Side-chain edits in a nanobody against a ThiamineS protein

The target was a ThiamineS protein from Desulfovibrionaceae.

Target sequence: MKITLLCYATFAVKSPENSEAYPISEGETVTDVLERVGIPIDEVKIVFINGKSSKFDAVLQDGDRVGVFPAVGGG

Starting nanobody, numbered sequentially rather than by an antibody scheme: ELQLVESGGGLVQAGGSLTVSCAASGDTSGILAMGWSRQAPGKERELVAEIFKDGSAAYADTVKGRFTISRDNAKNTLYLQMNSLKPEDTAMYYCAAWADADRRQEQHWGQGTQVTVSG

All structures and effects on binding were computed rather than measured, and reflect how a predictive model judged the interface.

The first variant carried F52Y and A57T, both in CDR2, and was predicted to outperform the starting design. The tyrosine kept the phenylalanine's contacts with target K45, I46 and F69, though not F48. Where alanine had only grazed target K45, the threonine formed a hydrogen bond to it through its backbone. Either edit could have supplied the gain, and both were carried forward in the incumbent, the best design so far.

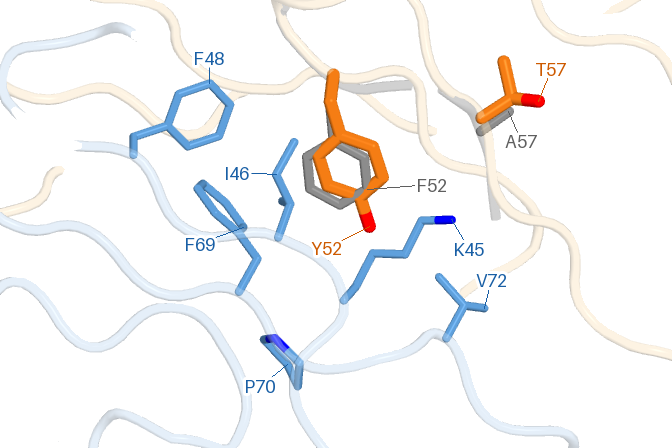
F52Y and A57T, with old side chains in gray, new ones in orange, and target residues including K45, I46, F48 and F69 in blue. Each close-up shows one of several predicted models, with close polar atoms joined by dashes; some don't hold up in repeat predictions, and the text doesn't count them.

Next, R104N was made in CDR3, and the predicted outcome for binding was a decline. The arginine had brushed target L6, E20 and R65, whereas the asparagine made no lasting contact. A long, positive side chain may have been useful near the acidic E20 even without a firm pairing. The incumbent stayed.

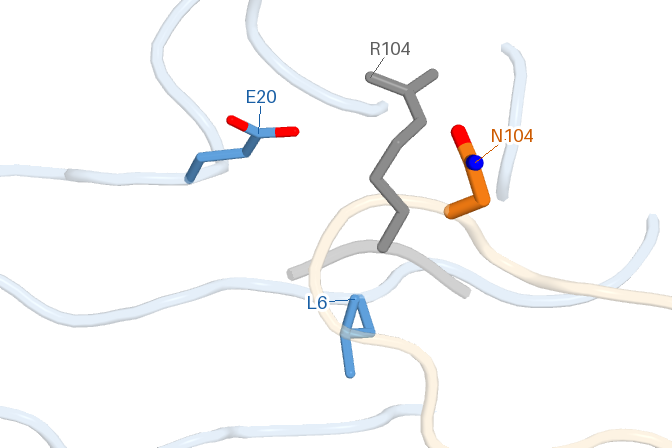
R104N beside target L6 and E20.

Q105T, also in CDR3, was flagged as making little difference to predicted affinity. The glutamine had rested against target L6 and Y8 and hydrogen bonded to the backbone of C7, and the shorter threonine maintained none of this. Those contacts apparently contributed little, but with nothing gained, the edit was not kept.

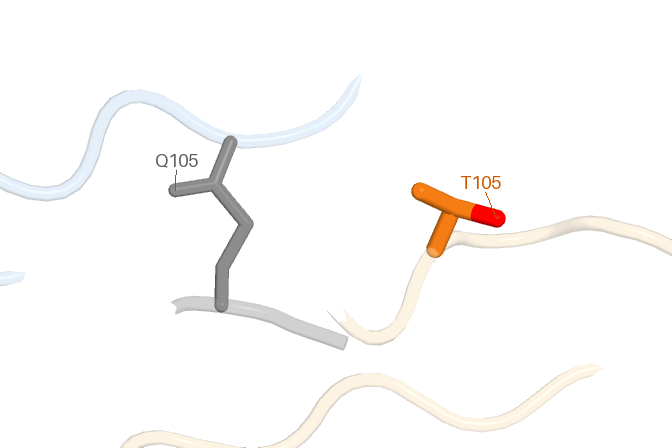
Q105T, with the old binder laid onto the new pose and no target residue near enough to draw.

What D54Q in CDR2 did to predicted binding was weaken it. The aspartate had sat against target S53, while the glutamine only skimmed I46, F48 and S53. Elsewhere, binder R103 lost its contact with target E20. This spot may prefer a shorter side chain, a negative charge or both, and D54 was retained.

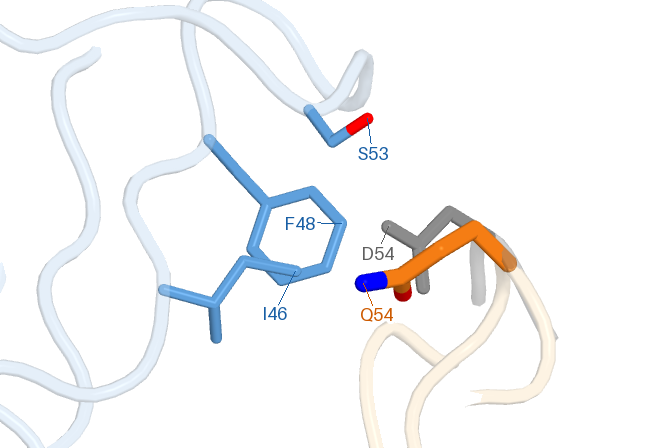
D54Q among target I46, F48 and S53.

When L32V in CDR1 and A99F in CDR3 were introduced together, the prediction was much looser binding. In the incumbent, the leucine had nestled among the aromatic rings of target Y8, F48 and F69, and the alanine's backbone had hydrogen bonded to Y8. The variant could not be placed reliably on the target and was dropped. Lost reach at 32 or added bulk at 99 could have been responsible.

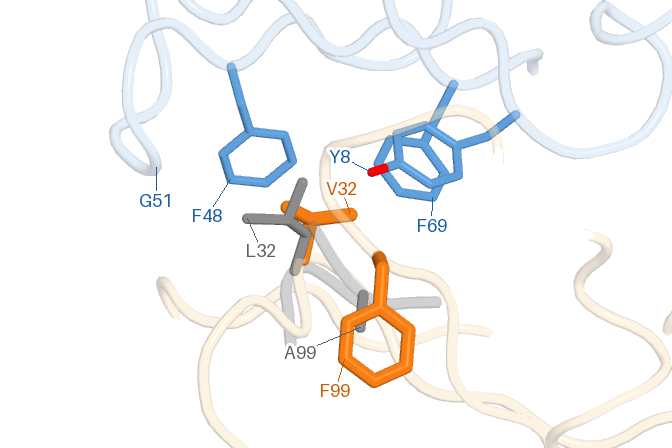
L32V and A99F laid onto the earlier design's pose, with target Y8, F48, G51 and F69.

The variant with R103L in CDR3 was predicted to underperform the incumbent. The arginine had lain against target E20, and the leucine found no consistent partner. A hydrocarbon side chain cannot complement a carboxylate as arginine does, which probably explained the loss. R103 stayed.

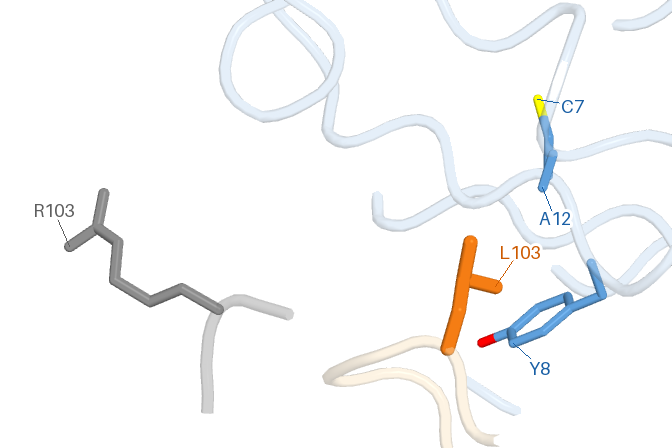
R103L, with the old binder laid onto the new pose, near target C7, Y8 and A12.

Another edit was made in CDR3, W98Y, and the computed outcome for binding was an improvement. Both rings met target Y8 and F69, while binder E50 and R103 lost their close contacts with target V72 and E20, respectively. The smaller ring may have fitted this aromatic patch more comfortably, but the contacts did not explain the gain. This variant became the incumbent.

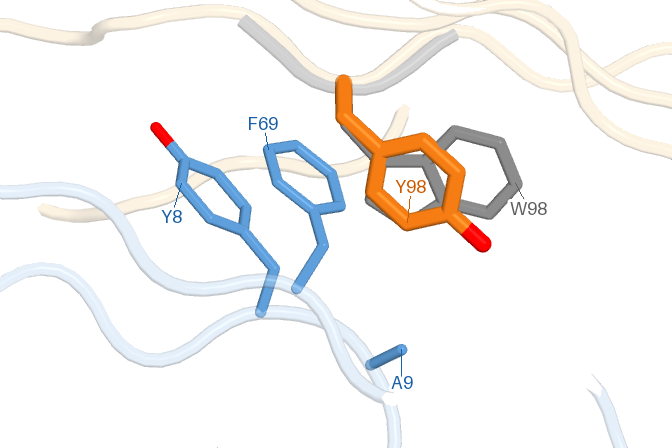
W98Y with target Y8, A9 and F69.

Y52F, which restored the starting residue in CDR2, was flagged as a predicted loss of affinity. The phenylalanine kept target K45, I46 and F69 and regained F48, and the backbone of binder D102 added a hydrogen bond to target R65. Extra contacts therefore did not mean a better design. Since the edit removed only a hydroxyl, it suggested that this group was useful in its own right, and Y52 was kept.

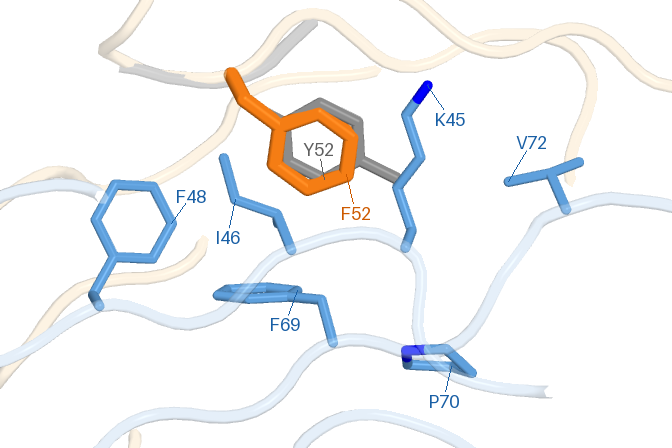
Y52F against target K45, I46, F48 and F69.

What E50V in CDR2 and D100W in CDR3 did together was weaken predicted binding severely. The glutamate had lightly touched target V72, and the aspartate had formed a salt bridge with target R65. No dependable arrangement of the complex emerged afterward. Trading a charge pair for a bulky ring was a plausible cause, though the two edits could not be separated. Neither was kept.

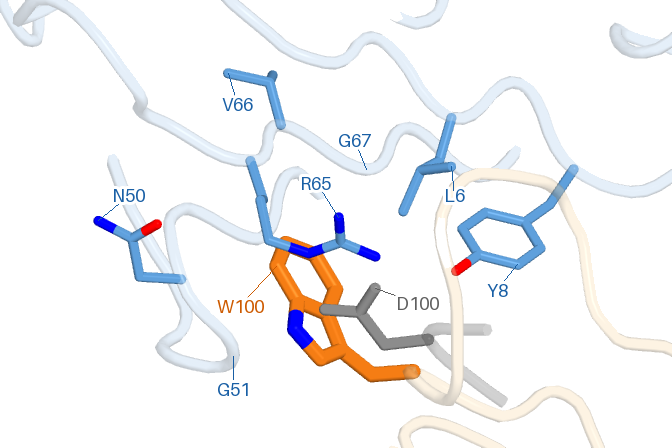
D100W amid target residues including L6, Y8, N50 and R65.

With K53I in CDR2 and Q105Y in CDR3 introduced, the expected result was far looser binding. The lysine had lain along target F48 and hydrogen bonded to the backbone of G51, while the glutamine had touched target Y8. The variant's position on the target was uncertain, and it was set aside. Isoleucine cannot donate the lysine's hydrogen bond, but crowding by the new tyrosine could also have contributed.

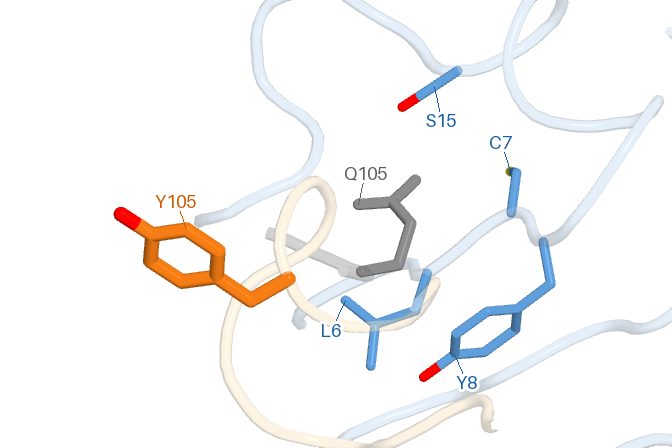
Q105Y laid onto the earlier design's pose, with target L6, C7, Y8 and S15.

The CDR2 pair Y52G and S56Y was predicted to fall far short of the incumbent. Binder Y52 had covered target K45, I46 and F69, whereas S56 had only just reached K45 and I46. The variant had no trustworthy binding geometry and was discarded. Glycine presumably left a gap that a ring at 56 could not fill, although that ring may have done harm of its own.

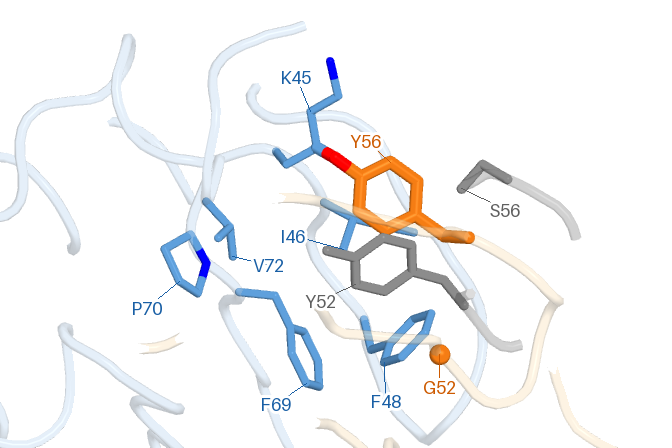
Y52G and S56Y with target K45, I46, F48 and F69.

The binder then received A58D in CDR2, and the outcome for modelled binding was an improvement. The alanine had touched target V72 alone. The aspartate kept that contact, hydrogen bonded to the V72 backbone and reached target K45, and binder E50 settled back against V72. A short carboxylate plausibly suited a site offering both a backbone amide and a nearby lysine. The edit joined the incumbent.

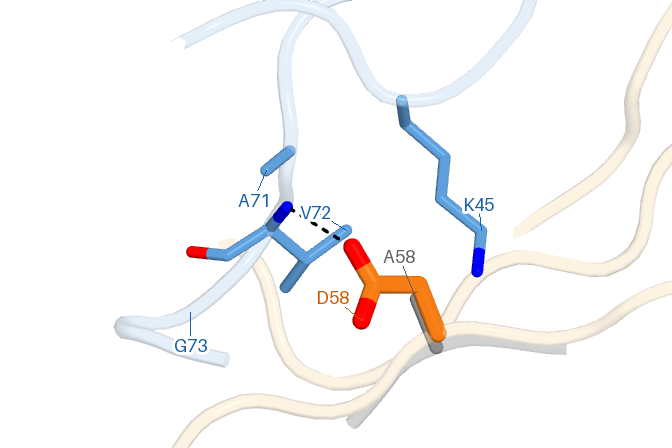
A58D beside target K45, A71, V72 and G73.

The flag on D100L in CDR3 was a predicted loss of affinity. The aspartate had touched target L6 and formed a salt bridge with R65. The leucine contacted both but could not pair with the charge, and binder Q105 slipped off target L6. Because the two side chains are similar in shape, charge seemed to be what mattered, and D100 remained.

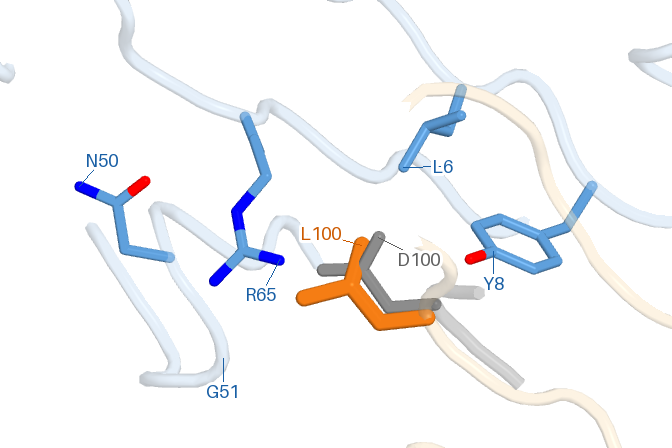
D100L among target L6, Y8, N50, G51 and R65.

What A99R in CDR3 did to predicted binding was leave it about as it was. Alanine and arginine both hydrogen bonded to target Y8 through the binder's backbone. A main-chain contact can survive very different side chains, which probably accounted for the tolerance. The incumbent kept A99.

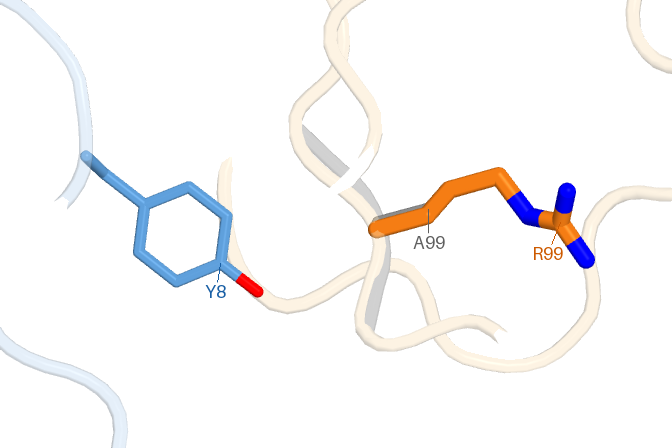
A99R next to target Y8.

Introducing Y52Q in CDR2 gave much looser predicted binding. Of the tyrosine's target partners, K45, I46 and F69, the glutamine held only I46. Binder D54 also lost target S53, although binder Y98 picked up target A9. A polar group alone was evidently not enough: the site appeared to need a broad ring, with the hydroxyl as a further benefit. Y52 stayed.

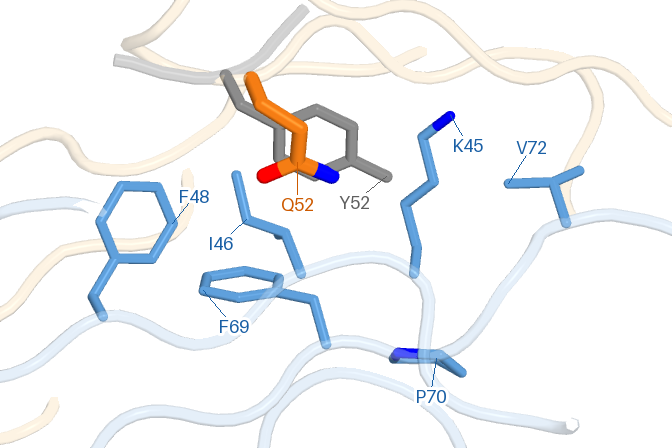
Y52Q facing target K45, I46, F48 and F69.

The variant carrying K53Y in CDR2 was predicted to underperform the incumbent by a wide margin. The tyrosine still leaned on target F48, but the hydrogen bond to the backbone of target G51 was gone. Lysine probably suited the site because its flexible stem could lie on a ring while its amine reached a carbonyl. That reading also fitted the earlier variant containing K53I, and K53 was retained.

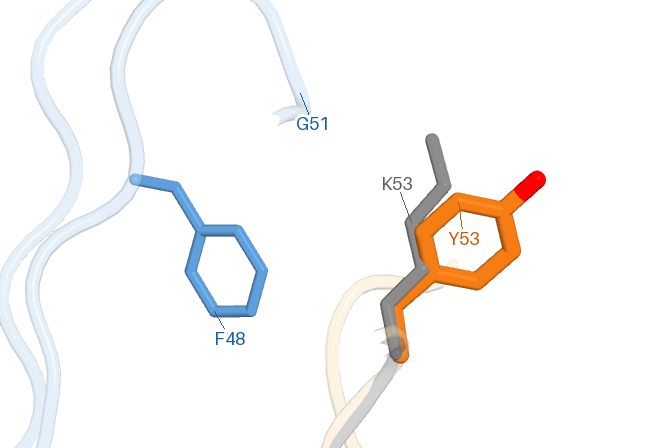
K53Y with target F48 and G51.

A99F was then made alone in CDR3, and the predicted outcome for binding was essentially no change. Its backbone hydrogen bond to target Y8 persisted. Binder Y59 and D61 gained contacts with target G73, as did binder A101 with target L6, while binder Q105 left target L6 and Y8. The edit was not kept, but it pointed to L32V as the likelier source of trouble in the earlier pair, allowing that the incumbent had since changed.

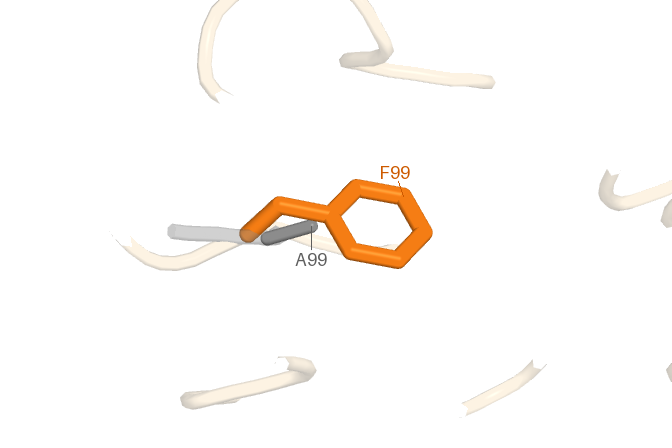
A99F, with no target residue near enough to draw.

L32I in CDR1 was flagged as a loss in predicted affinity. The isoleucine still met target Y8, F48 and F69 but no longer touched G51, while binder Q105 gained a contact with target C7. Isoleucine and valine both branch close to the backbone, so leucine's more distant branch may have filled this space better than either. The incumbent kept L32.

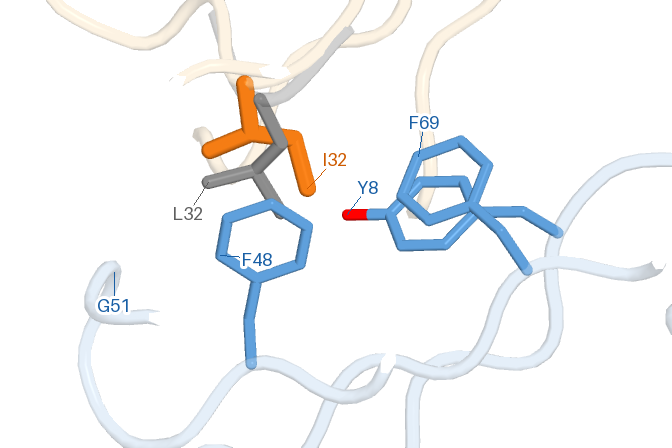
L32I among target Y8, F48, G51 and F69.

What E106R in CDR3 did to predicted binding was strengthen it. The glutamate had lacked a stable partner, whereas the arginine lay against target L6 and formed a salt bridge with E20, apparently outweighing the like charge of nearby target R65. Binder Y59 and D61 also engaged target G73, and binder D100 drew against R65, while binder Q105 left target L6 and Y8. Most of those shifts had accompanied A99F without benefit, making the arginine's own contacts the likelier cause. The edit was kept.

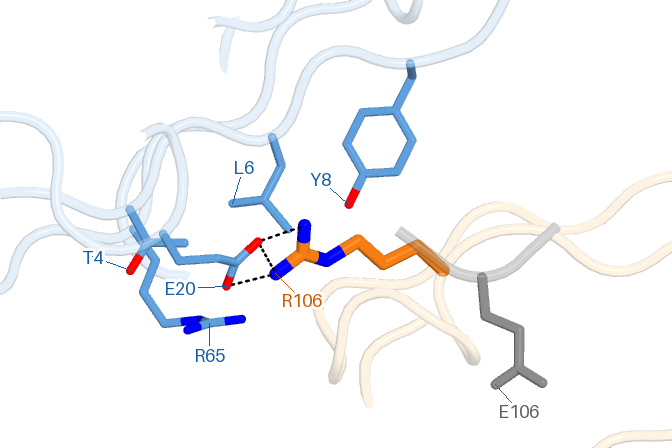
E106R with target T4, L6, Y8, E20 and R65.

That variant was the best of the series. It carried F52Y, A57T, A58D, W98Y and E106R, had a confidently modelled interface, and ranked far above the start in predicted binding.

Final sequence: ELQLVESGGGLVQAGGSLTVSCAASGDTSGILAMGWSRQAPGKERELVAEIYKDGSTDYADTVKGRFTISRDNAKNTLYLQMNSLKPEDTAMYYCAAYADADRRQRQHWGQGTQVTVSG

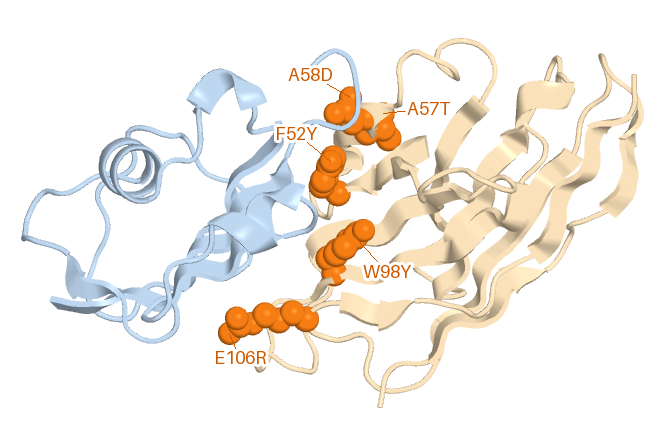
The final complex, with the target in pale blue, the binder in pale orange and side chains that differ from the start as orange spheres.

Taken together, the predictions favored a closely fitted cover for the hydrophobic face formed by target Y8, I46, F48 and F69. On the binder, that meant leucine at 32, tyrosine at 52 and tyrosine rather than tryptophan at 98, with lysine at 53 spanning target F48 and the backbone of G51. Short acidic side chains were preferred alongside: binder D54 against target S53, and binder D58 between target K45 and V72. Binder T57 added a backbone hydrogen bond but was never tested alone.

In CDR3, the predictions favored complementary charges, with aspartate at 100 for target R65 and arginines at 103, 104 and 106 in the neighborhood of target E20. Binder position 99 tolerated large side chains, and 105 tolerated threonine, without gain in either case. The changes to avoid in the binder, as far as these predictions went, were removing the ring or hydroxyl at 52, losing the lysine's hydrogen bond at 53, branching near the backbone at 32, and neutralizing the charges at 54, 100, 103 or 104.